The target is an addiction module toxin of the RelE/StbE family, from Balneolales.

Target sequence: MRIVWSPTSQRKINEIVDYISKDNVNAALALVEEFEKRVQHLKKHPRSGQMVPALNDEMVRQLVVQSNYLIIYEINKDHIDILTIRHARQDKEESEIKPE

Starting nanobody sequence: AVQLQASGGGFVQPGGSLRLSCAASGFTDDKYQMGWFRQAPGKEREFVSYILTFLDLTYYADSVKGRFTISRDNSKNTVYLQMNSLRAEDTATYYCAKKRRGGDFDNPADYPYWGQGTQVTVSS

The site is mostly helical. It combines nonpolar target residues (I13, V25, L29, V32 and, on a strand, W5) with polar ones such as N26 and the acidic E33 and E36. Numbering runs sequentially along each chain, without an antibody scheme. All structures and binding outcomes here are computed, not measured. Each design makes one edit to the incumbent, the best binder so far.

Binder Y32, in CDR1, has no stable contact with the target. Does Y32F do anything to predicted binding?

Result: Not really, it's neutral, and Y32 stays. Phenylalanine makes no lasting contact either, so the hydroxyl seems to matter little.

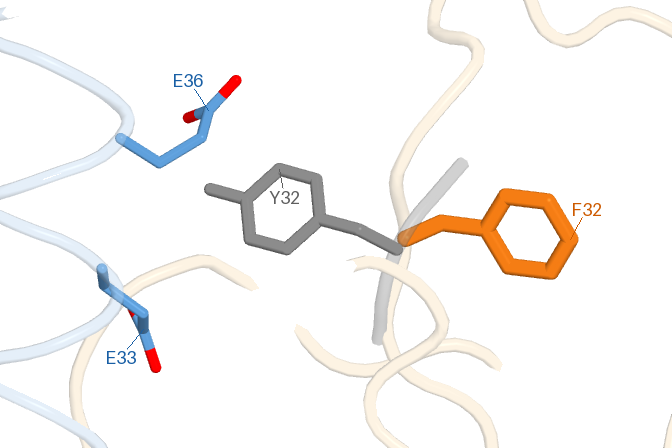
Y32F near target E33 and E36, with the old side chain gray, the new one orange and target residues blue. Each close-up shows one of several predicted models, with close polar atoms joined by dashes; the text follows the consensus of the predictions, so the two can differ.

K31S shortens a CDR1 lysine that also lacks a steady partner. Which is predicted to bind more tightly, this design or the incumbent?

Result: The K31S design, by a wide margin, and it becomes the incumbent. S31 hydrogen-bonds to target E36, and binder D30 gains a salt bridge to target K43. The small serine probably lets the loop settle against the helix.

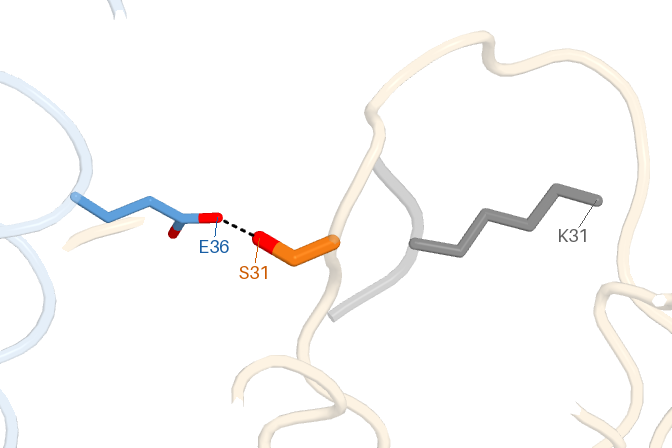
K31S beside target E36, with the old binder laid onto the new pose.

Binder F54, in CDR2, rests against target W5, I13, V32 and E36. If F54T is made, does modelled binding suffer?

Result: Yes, it suffers. T54 hydrogen-bonds to target E36 but gives up the ring's packing, and nearby contacts rearrange. A polar bond apparently cannot repay the lost nonpolar contact.

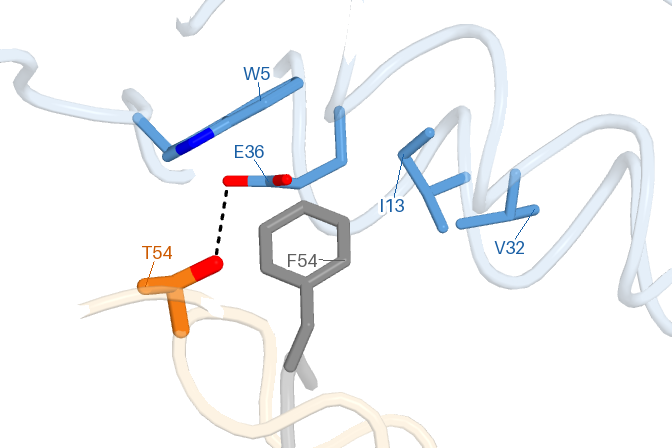
F54T with target W5, I13, V32 and E36.

Binder L52, in CDR2, touches target V32. Would ordering L52Y be expected to give a better binder?

Result: Yes, a better one, and L52Y joins K31S in the incumbent. Y52 keeps the contact with target V32, lies against E33 and hydrogen-bonds to E36, although binder R101 loses its bond to the E33 backbone. Tyrosine likely suits this boundary between nonpolar and acidic surface by offering both a ring and a hydroxyl.

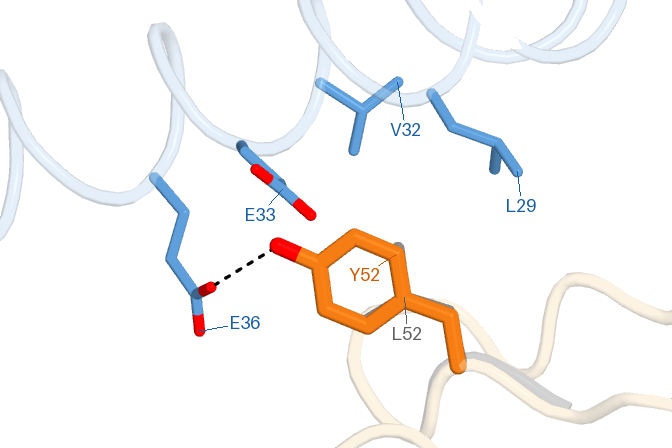
L52Y with target L29, V32, E33 and E36.

Binder G103, in CDR3, only grazes target N26. Does G103P change predicted binding at all?

Result: Yes, it weakens it greatly. Proline presses on target N26, but amid other shifts, binder Y50 and Y59 leave target L29 and binder L55 leaves target Q10. The loop may need the backbone freedom of glycine.

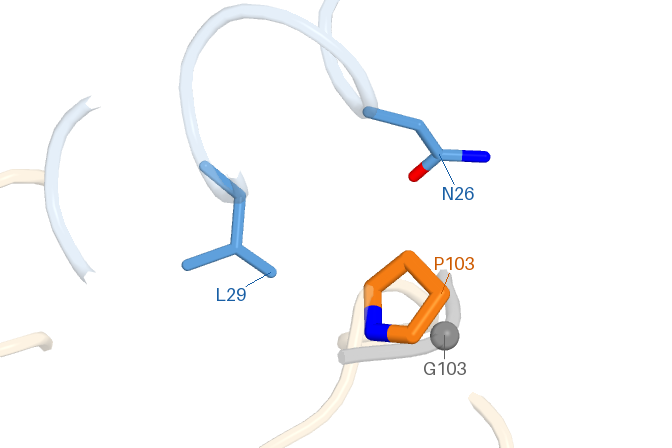
G103P with target N26 and L29.

Binder R101, in CDR3, lies along target E33 and forms a salt bridge with E36. Compare R101K with the incumbent: which is modelled to bind more tightly?

Result: Neither; they look equivalent, and R101 stays. Lysine merely brushes those glutamates, but a positive charge near them may be enough.

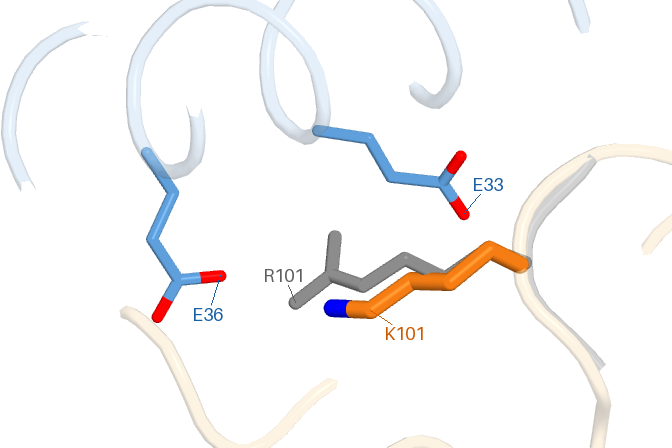
R101K with target E33 and E36.

F54K puts lysine in place of the CDR2 ring that contacts target W5, I13, V32 and E36. Does predicted binding suffer?

Result: Yes, severely. No reliable pose emerges, so there are no new contacts to read. A charged group is plausibly costly in this largely nonpolar patch, even with target E36 nearby.

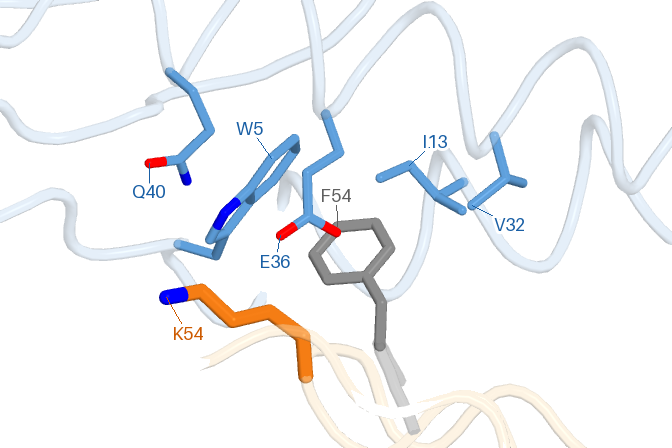
F54K with target W5, I13, V32, E36 and Q40.

Binder Y52 meets target V32 and E33 and hydrogen-bonds to E36. Would Y52H give a better predicted binder?

Result: No, a far worse one, which cannot be placed on the target with confidence. Histidine may offer neither the nonpolar surface of leucine nor the reach of tyrosine, though no contacts are available to support this.

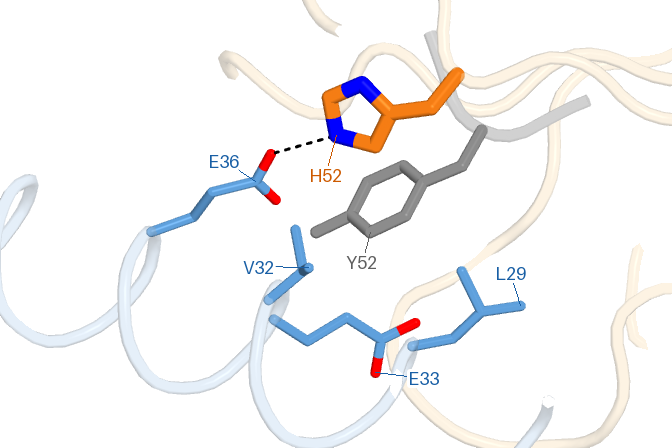
Y52H with target L29, V32, E33 and E36.

F54L swaps the ring lying against target W5, I13, V32 and E36 for a branched side chain. Does it affect computed binding?

Result: Not really, and F54 stays. Leucine retains contact with target W5 and E36, while binder D30 gains a hydrogen bond to target Q40 and binder R101 regains one to the target's E33 backbone. Taken with threonine and lysine, this suggests that nonpolar bulk matters more here than aromaticity.

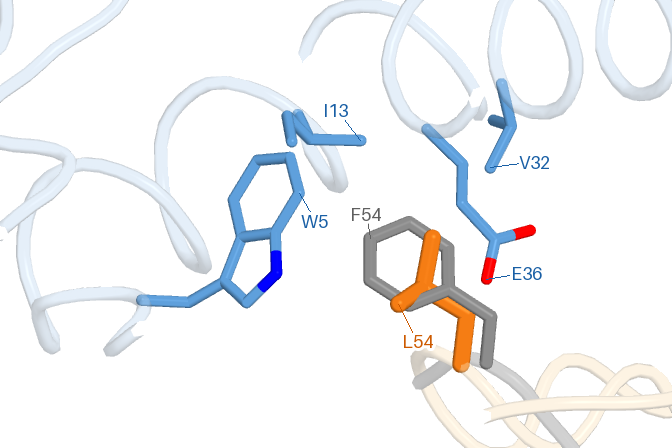
F54L with target W5, I13, V32 and E36.

Binder L55, in CDR2, sits against target Q10 and I13. Which is expected to bind more tightly, the L55Y design or the incumbent?

Result: The incumbent, by far. Y55 touches target I13, V32 and E36, while binder F54 loses I13 and V32, and the salt bridge from binder D30 to target K43 breaks. The larger ring seems to intrude on its neighbour's place.

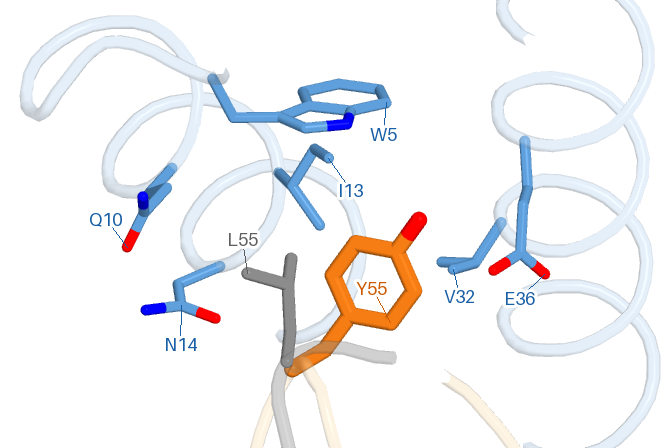
L55Y with target W5, Q10, I13, N14, V32 and E36.

Binder Y50, in CDR2, leans on target L29. If Y50L is made, does modelled binding suffer?

Result: Yes, it does. Leucine still reaches target L29, and binder L57 picks up target V17, but binder F54 and L55 lose some packing and binder K99 loses its salt bridge to target E33. The tyrosine may help hold the wider interface in position.

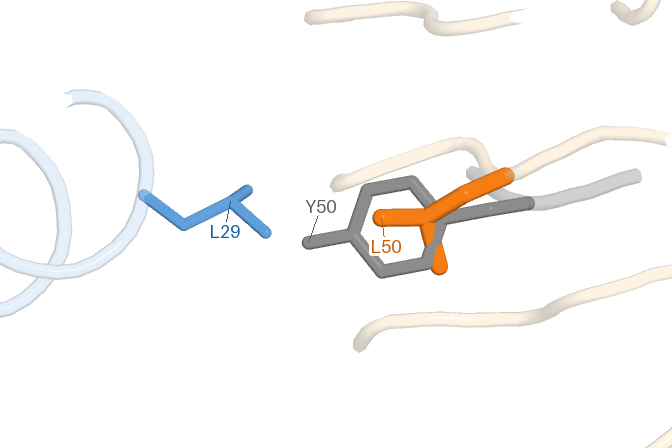
Y50L with target L29.

Binder D104, in CDR3, both touches and hydrogen-bonds to target N26. Would ordering D104T be expected to give a better binder?

Result: No, a worse one. Threonine stays against target N26 without the hydrogen bond. The carboxylate of aspartate is probably better placed to accept that bond from the asparagine.

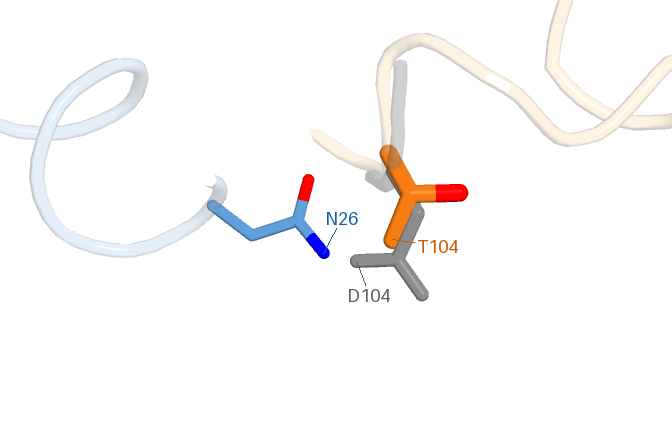
D104T with target N26.

Binder Y59, in CDR2, covers target V25 and L29 and hydrogen-bonds to S21. Does Y59F do anything to predicted binding?

Result: Not really, it's neutral, so Y59 remains. Phenylalanine loses the bond but contacts target S21, V25 and L29, suggesting that the ring does most of the work.

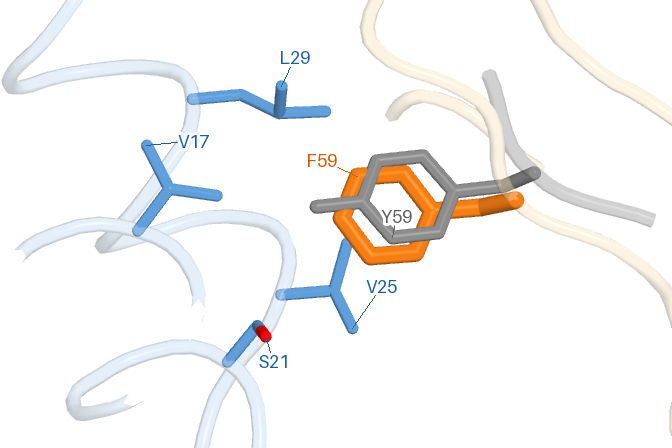
Y59F with target V17, S21, V25 and L29.

G103E adds an acidic side chain where the CDR3 glycine just skims target N26. Which has the tighter computed binding, this design or the incumbent?

Result: The incumbent does. Glutamate also hardly reaches target N26, so the contacts do not explain the loss. As with proline, the loop may favor a shape that glycine adopts more easily.

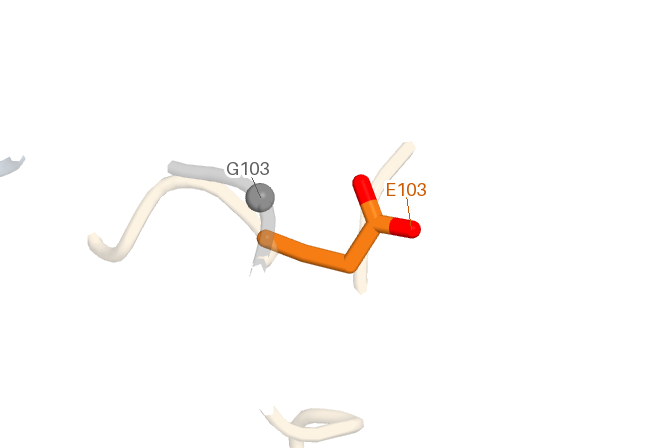
G103E, with no target residue close enough to be drawn.

R101H replaces the CDR3 arginine that rests on target E33 and pairs with E36. Does predicted binding suffer?

Result: Yes, it suffers. Histidine keeps the contact with target E33 but forms no salt bridge. Since lysine is tolerated and histidine is mostly uncharged at neutral pH, the missing positive charge is the likely cause.

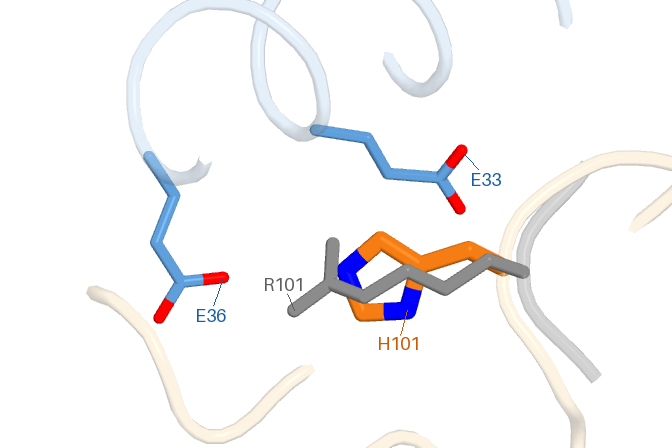
R101H with target E33 and E36.

Binder D30, in CDR1, forms a salt bridge with target K43. Would D30S give a better predicted binder?

Result: No, an equivalent one, and D30 stays. Serine finds no stable partner. The bridge apparently adds little, as is common for charge pairs exposed to water.

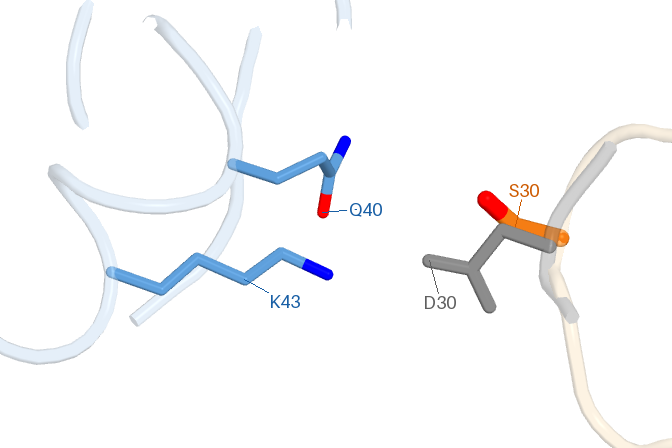
D30S with target Q40 and K43.

L55G removes the CDR2 side chain that meets target Q10 and I13. Does it alter modelled binding?

Result: Yes, it weakens it sharply. Glycine makes no lasting contact, though binder R101 regains its bond to the target's E33 backbone. With tyrosine also faring badly, this position seems to need a nonpolar side chain of about leucine's size.

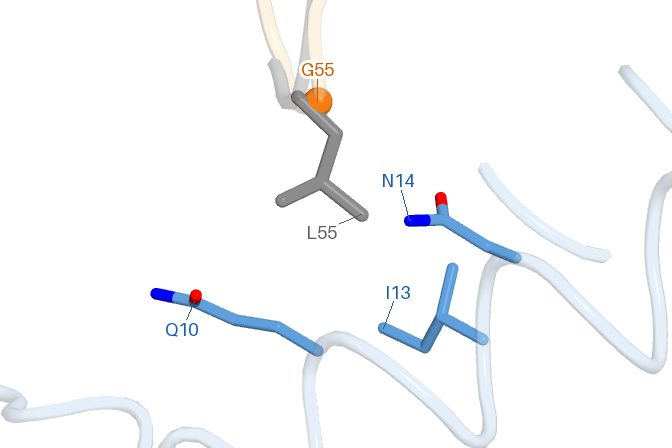
L55G with target Q10, I13 and N14.

The best design overall carries K31S and L52Y. It is predicted to bind far better than the starting nanobody, and its interface is modelled with confidence.

Final sequence: AVQLQASGGGFVQPGGSLRLSCAASGFTDDSYQMGWFRQAPGKEREFVSYIYTFLDLTYYADSVKGRFTISRDNSKNTVYLQMNSLRAEDTATYYCAKKRRGGDFDNPADYPYWGQGTQVTVSS

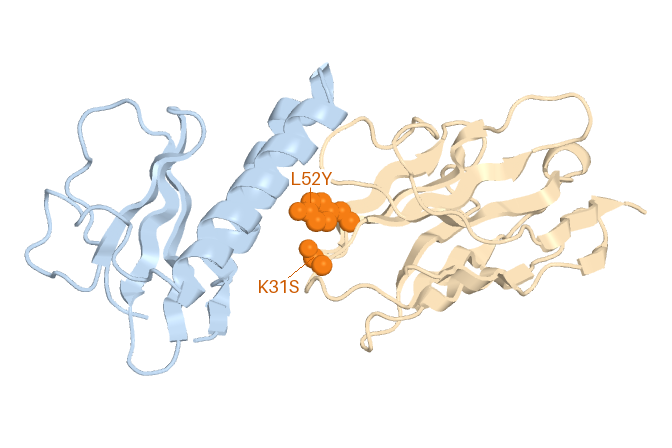
The whole final complex, with the target pale blue, the binder pale orange and the side chains that differ from the start as orange spheres.

The predictions favor a binder whose CDR2 covers the target's nonpolar surface: phenylalanine or leucine at 54, leucine at 55, tyrosine over leucine at 50, and an aromatic ring at 59. Around the target's acidic E33 and E36, they favor hydroxyl groups from binder S31 and Y52 and a positive charge at 101. Beside target N26, they favor binder D104 as a hydrogen-bond partner, preceded by a flexible G103. Binder Q33, L57, K99, G102 and F105 also contact the target, but no edit tests them.

The predictions argue against a small polar or charged residue at binder position 54, a much larger or smaller one at 55, histidine at 52 or 101, proline or glutamate at 103, and threonine at 104. The binder's D30 salt bridge and the hydroxyls of its Y32 and Y59 appear dispensable.